Researcher: The target is an anti-sigma regulatory factor, a Ser/Thr protein kinase from Streptomyces misionensis: MESAAVIAPVLREIPMDLPADPSAARLARIQARTVLTRLGWPGDQHLAIDILHALVDNAIEHGLTQEADGQCITACLSVTEAHELLIDVRDPAPSFPQFEEAKAGQLGRGLWDVVRQGAELTWFVTPNFTGKTVRAIVRAERERVGL

The starting design is a 76-residue minibinder: MSEKYRRLARIFFDQAAGDGKIEGASAEDLLRLFERWIESGQGIRDPRARRLALRAFRRDRKAFEEYFEELLRERR

Predicted starting complex, target first:
Amino acid sequence: MESAAVIAPVLREIPMDLPADPSAARLARIQARTVLTRLGWPGDQHLAIDILHALVDNAIEHGLTQEADGQCITACLSVTEAHELLIDVRDPAPSFPQFEEAKAGQLGRGLWDVVRQGAELTWFVTPNFTGKTVRAIVRAERERVGL
Amino acid sequence: MSEKYRRLARIFFDQAAGDGKIEGASAEDLLRLFERWIESGQGIRDPRARRLALRAFRRDRKAFEEYFEELLRERR
Repeated sequence: MESAAVIAPVLREIPMDLPADPSAARLARIQARTVLTRLGWPGDQHLAIDILHALVDNAIEHGLTQEADGQCITACLSVTEAHELLIDVRDPAPSFPQFEEAKAGQLGRGLWDVVRQGAELTWFVTPNFTGKTVRAIVRAERERVGL
Repeated sequence: MSEKYRRLARIFFDQAAGDGKIEGASAEDLLRLFERWIESGQGIRDPRARRLALRAFRRDRKAFEEYFEELLRERR
């Protein structure tokens, strides 16, 4: 059984460390414009930033544990060889019960908006199994590239 | 069974419980679901990490069964 998304190799990635508090999404938004420019992302930057904001809000609202010391949220923006933007947000809560319900809007609209805007959404555990990454995959319009 | 794979099994169990998949399940049912969960890449994205986890699971299957029995008892 394979996941629904097959990701091409990552060409470039730029991480952002964020505080584990309500300011995280604002700080991510401030940094994201520069990061997207450095990545050379040809797609809609406002869309990418709004999606990042939603994923960071999700991590703050649902991804923190009671082990408060030293917690952080890490965002990472990556571009792949297939011209995909990967928007990754890592948090210390290693599972996501009801992920499909959240995507369907049954647990609020944050992740529903991400899917409605056309991003593919998935999640997976971190390598040491102490947290998770929630990933949005965004594709730029490619039809003009045929030149 | 190493501590990191015990954590992985607990993650799967908590996920399955939150998704309503453990009601009426035996430990053997959970073993089959856990193996499929690892194989699918739903929890572990990295192919090498996935292969290592599958190898560890298959080698120590009895230990995982005992752990799932323990987790099921805790919920009753």

Where do they meet?

Modeller: The binder's first helix lies against target loop residues P94 to Q98, N128 and F129. A binder loop, around positions 42 to 45, runs beside the target strand T122 to V125. All the structures and effects here are computed from predictions of the interface, not measured. Each variant is compared with the reference, the best design so far.

Researcher: What about L to T at position 8 with Q to F at position 15? L8 rests on target F129, while Q15 touches target F96 and W123 and hydrogen-bonds to the F96 backbone.

Modeller: The variant comes out behind in the prediction, with no reliable pose. Threonine offers less nonpolar surface and phenylalanine cannot make glutamine's hydrogen bond, so either could be responsible.

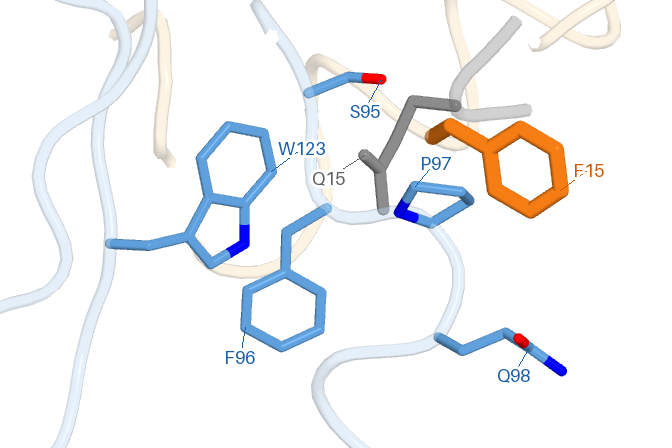
Q to F at position 15 near target F96, P97 and W123, with the old side chain gray, the new one orange and target residues blue. Here and below, any dashes link polar atoms that lie close in one sampled model; the discussion ignores those that don't recur across predictions.

Researcher: And L to M at position 33, in the second helix, with no steady target contact?

Modeller: Predicted binding is essentially unchanged, so the reference stays. The pose is uncertain, but a conservative swap away from the interface plausibly matters little.

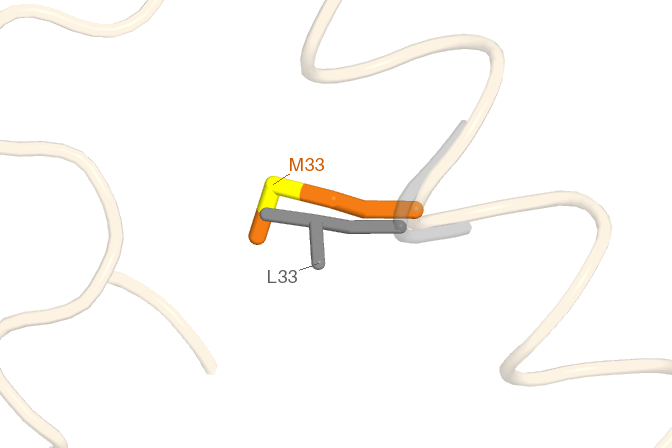
L to M at position 33, with no target residue near enough to draw.

Researcher: Take R to N at position 7 with I to V at position 11. R7 hydrogen-bonds to the target's N128 backbone, and I11 sits against target P94, S95, V125 and F129.

Modeller: The predicted effect is negative, and the binder cannot be placed confidently. Both side chains shrink, so either may fall short of its partners.

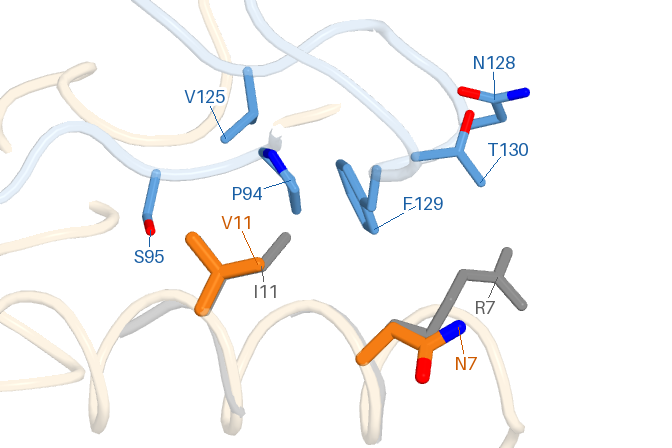
R to N at position 7 and I to V at position 11, laid onto the reference pose near target P94, V125, N128 and F129.

Researcher: What of G to S at position 18 with R to Y at position 45? G18 grazes target P97 and Q98. R45 lies on target F124, near the target's similarly charged R135.

Modeller: The pair is predicted to impair binding. Removing a possible repulsion might seem helpful, but without a dependable pose the contacts offer no explanation.

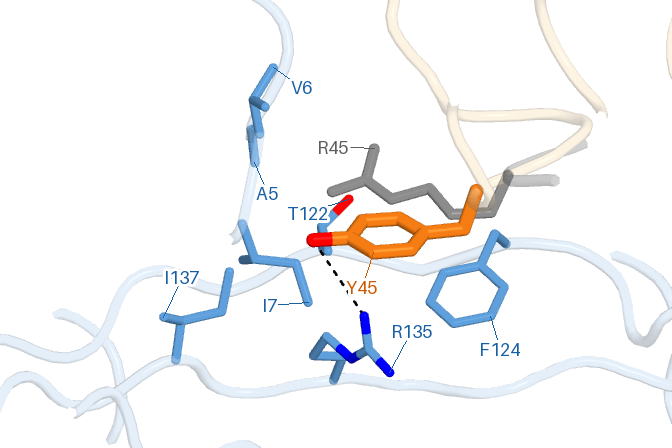
R to Y at position 45 near target I7, F124 and R135.

Researcher: And D to V at position 14 with S to G at position 40? D14 brushes target S95 and P97, and S40 brushes target E2 and S3.

Modeller: This comes out ahead in the prediction, and both edits enter the reference. V14 still only skims the same residues, G40 has no steady contact, and binder D19 loses its hydrogen bond to the target's Q98 backbone. Valine may suit the nonpolar proline ring better than aspartate, but the contacts do not explain the gain.

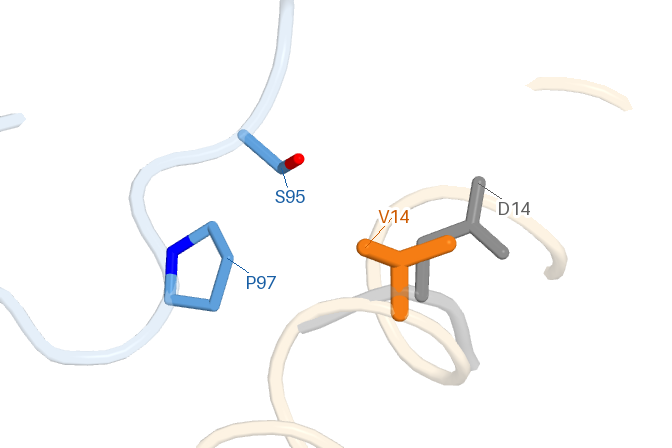
D to V at position 14 beside target S95 and P97.

Researcher: How about Y to L at position 5 with Q to Y at position 42? Y5 leans on target F129, and Q42 just reaches target W123.

Modeller: The predicted effect is strongly negative, with no trustworthy pose. Losing an aromatic partner for F129 could be costly, as could adding a bulky ring to the binder loop.

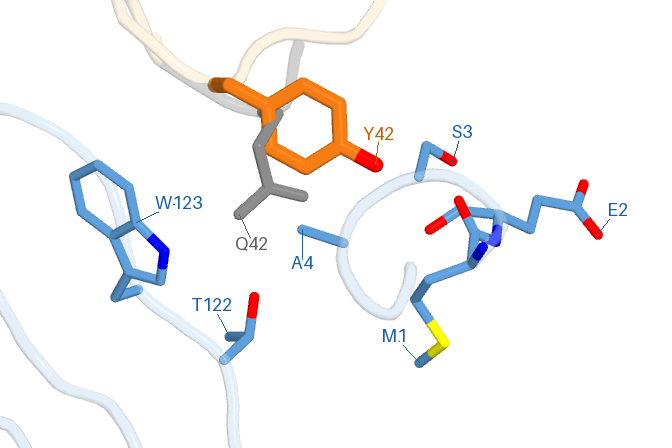
Q to Y at position 42, laid onto the reference pose near target E2, A4 and W123.

Researcher: What does L to I at position 8 do alone, where leucine meets target F129?

Modeller: It falls behind in the prediction, and its placement is uncertain. Isoleucine is similarly hydrophobic but branches nearer the backbone, which suggests that shape matters here. The earlier threonine shares that branching.

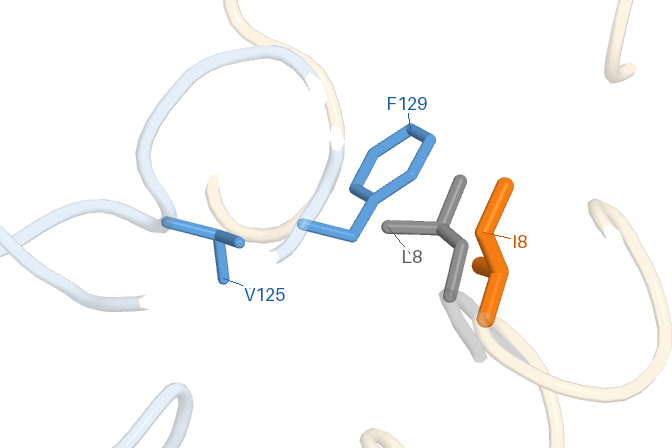
L to I at position 8 near target V125 and F129.

Researcher: Consider Q to E at position 42 with G to R at position 43. Q42 grazes target W123, and G43 makes a backbone-to-backbone hydrogen bond with target V125.

Modeller: Binding is predicted to improve greatly, and both edits are carried forward. R43 keeps the V125 bond, lies against target W123 and hydrogen-bonds to its backbone. E42 only skims target T122 to F124. Arginine's long chain and flat charged tip are good partners for tryptophan, though this variant does not separate the edits.

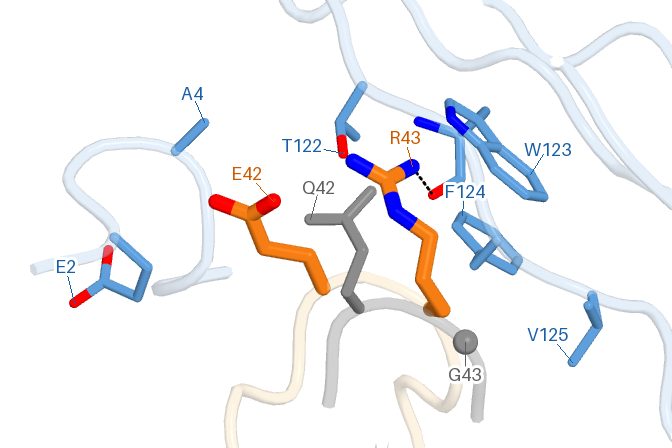
Q to E at position 42 and G to R at position 43 along target T122 to V125.

Researcher: And R to P at position 43, where arginine holds target W123 and V125?

Modeller: That comes out far behind in the prediction. The V125 bond survives and binder D19 regains its bond to target Q98, but the W123 contacts vanish. They probably account for much of arginine's value, though proline may also constrain the loop.

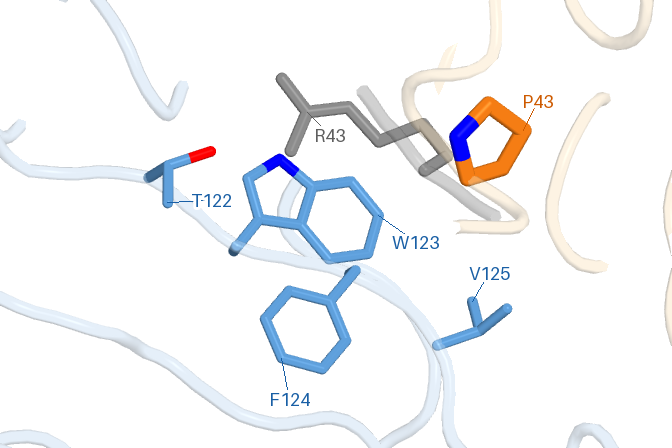
R to P at position 43 beside target W123, F124 and V125.

Researcher: What about Q to V at position 15 with R to L at position 45? Q15 bonds to the target's F96 backbone and touches its P97 and W123, while R45 rests on target F124.

Modeller: These edits are predicted to impair binding severely, and no clear pose emerges. Both variants that make position 15 hydrophobic fare worse, hinting that its hydrogen bond matters, but each carries another edit.

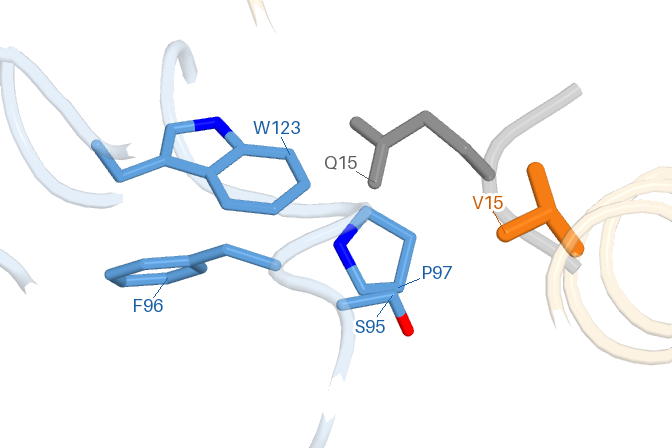
Q to V at position 15 near target F96, P97 and W123.

Researcher: And K to V at position 4 with R to Q at position 45? The old residues contact target F129 and F124, respectively.

Modeller: The predicted effect is neutral, so neither is kept. Both contacts persist, and binder R7 now also meets F129. Neither contact seems to need a positive charge.

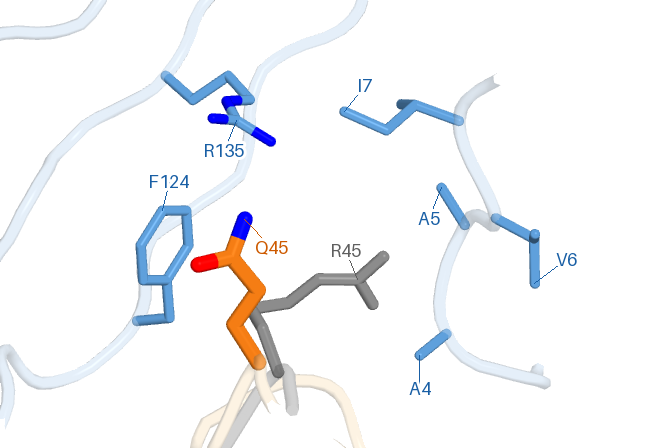
R to Q at position 45 near target I7, F124 and R135.

Researcher: What happens with E to K at position 42, where glutamate lightly touches target T122 to F124?

Modeller: The predicted effect is positive, and K42 joins the reference. It settles against target E2 and A4, while binder R43 gains a salt bridge with E2. Reversing the charge probably makes the loop a better neighbour for that acidic residue.

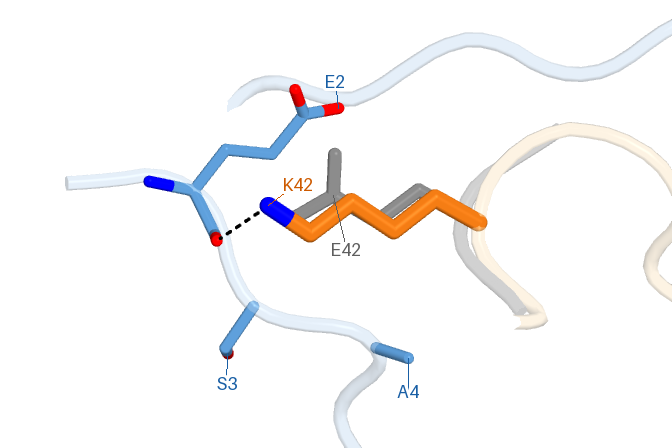
E to K at position 42 beside target E2, S3 and A4.

Researcher: And K to H at position 4, where lysine now lies against target N128 and F129?

Modeller: It comes out about level in the prediction, and K4 stays. Histidine keeps both contacts, again suggesting a tolerant position. Elsewhere, binder Q15 loses its packing with target P97, and binder I44 with target F129. Binder D19 bonds to the target's Q98 backbone but nears its similarly charged E101.

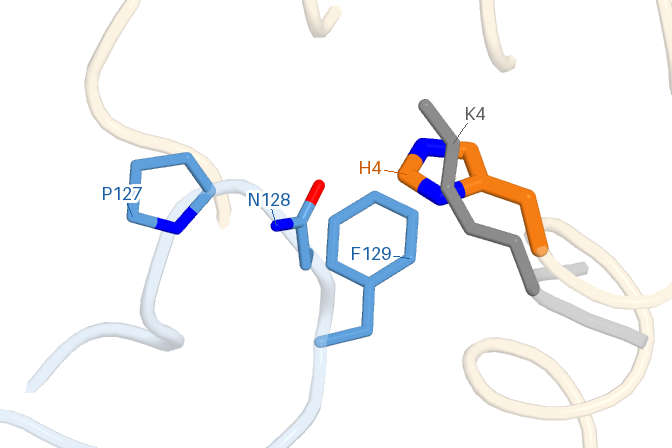
K to H at position 4 beside target P127, N128 and F129.

Researcher: What of R to K at position 43? Arginine has the salt bridge to target E2, plus its contacts with target W123 and V125.

Modeller: Lysine is predicted to impair binding. It preserves the W123 and V125 interactions but loses the salt bridge. Arginine's longer reach and broader tip may let it engage the strand and E2 together.

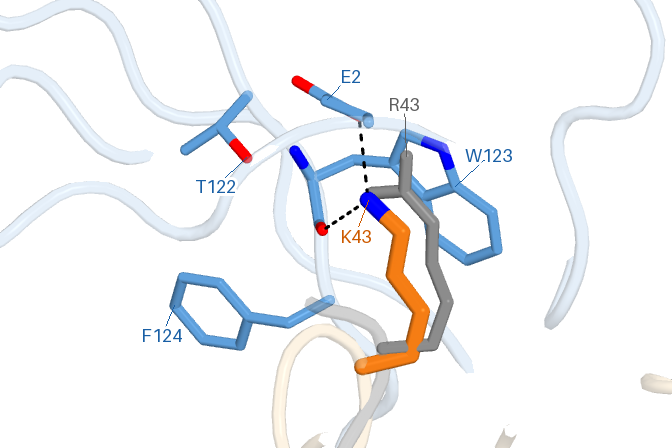
R to K at position 43 near target E2 and W123.

Researcher: How about G to H at position 18, where glycine hardly reaches target P97?

Modeller: It comes out ahead in the prediction and becomes the reference. H18 lies against target P97 and Q98 and hydrogen-bonds to the P97 backbone and target E101. Binder Q15 leaves target F96 to bond with the P97 backbone, and binder I11 loses contact with target F129. A ring that both packs and hydrogen-bonds likely outweighs those losses.

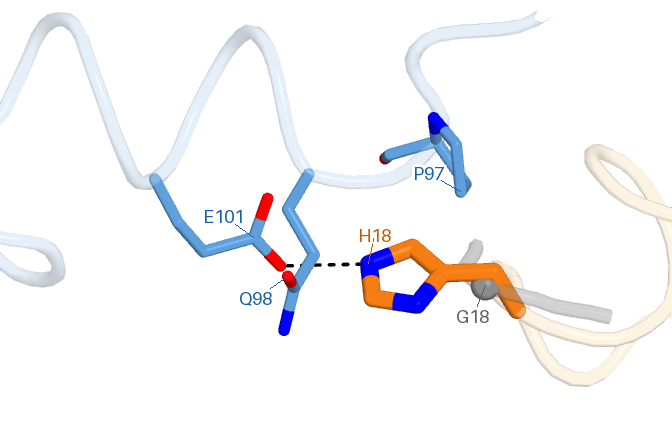
G to H at position 18 beside target P97, Q98 and E101.

Researcher: And R to V at position 43 with R to Y at position 45? R43 engages target E2, W123 and V125. R45 now bonds to the target's A5 backbone and touches its I7 and F124, near its R135.

Modeller: The predicted effect is negative. V43 keeps the backbone bond and nestles against V125, but loses E2 and W123. Y45 retains only F124. Lost polar contacts at either position could explain the decline.

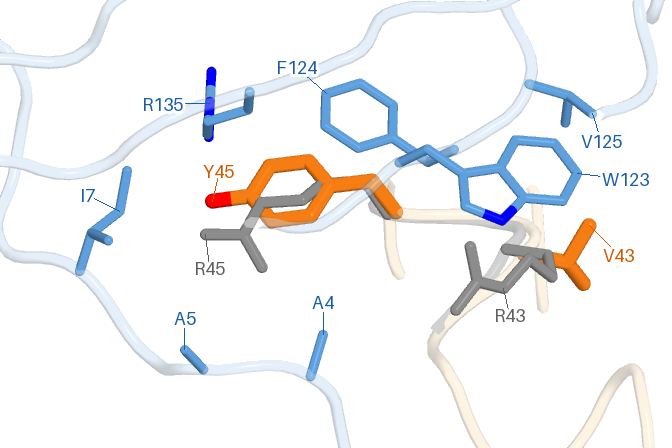
R to V at position 43 and R to Y at position 45 near target A5, I7 and W123 to V125.

Researcher: Which design is best overall?

Modeller: The one carrying V14, H18, G40, K42 and R43: MSEKYRRLARIFFVQAAHDGKIEGASAEDLLRLFERWIEGGKRIRDPRARRLALRAFRRDRKAFEEYFEELLRERR

It comes out far ahead of the start in the prediction, with a confidently modelled interface.

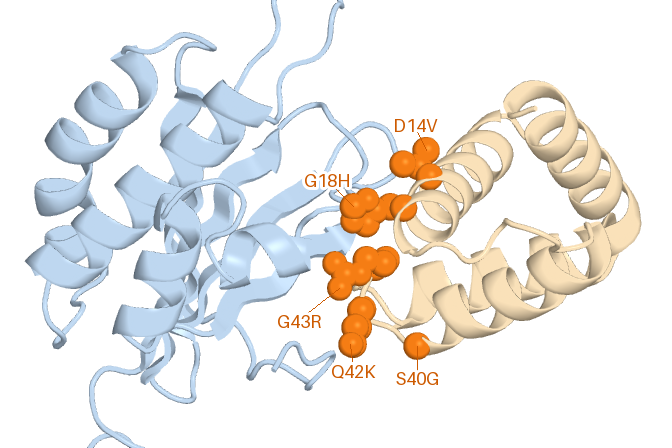
The final complex, with the target pale blue, the binder pale orange and side chains that differ from the start as orange spheres.

Researcher: What does this target want from a binder?

Modeller: The predictions favor a loop that pairs with the target's V125 backbone, with arginine at position 43 to engage target W123 and E2, and lysine rather than glutamate at 42. On the first helix, they favor leucine at 8 against target F129 and histidine at 18 against target P97, Q98 and E101.

Paired edits give weaker support for keeping the binder's aromatic Y5, nonpolar I11 and V14, and hydrogen-bonding R7 and Q15. Position 4 appears tolerant, and 45 accepts glutamine in the one pairing tried. The predictions argue against branching near the backbone at position 8, and against replacing R43, even with lysine and especially with proline.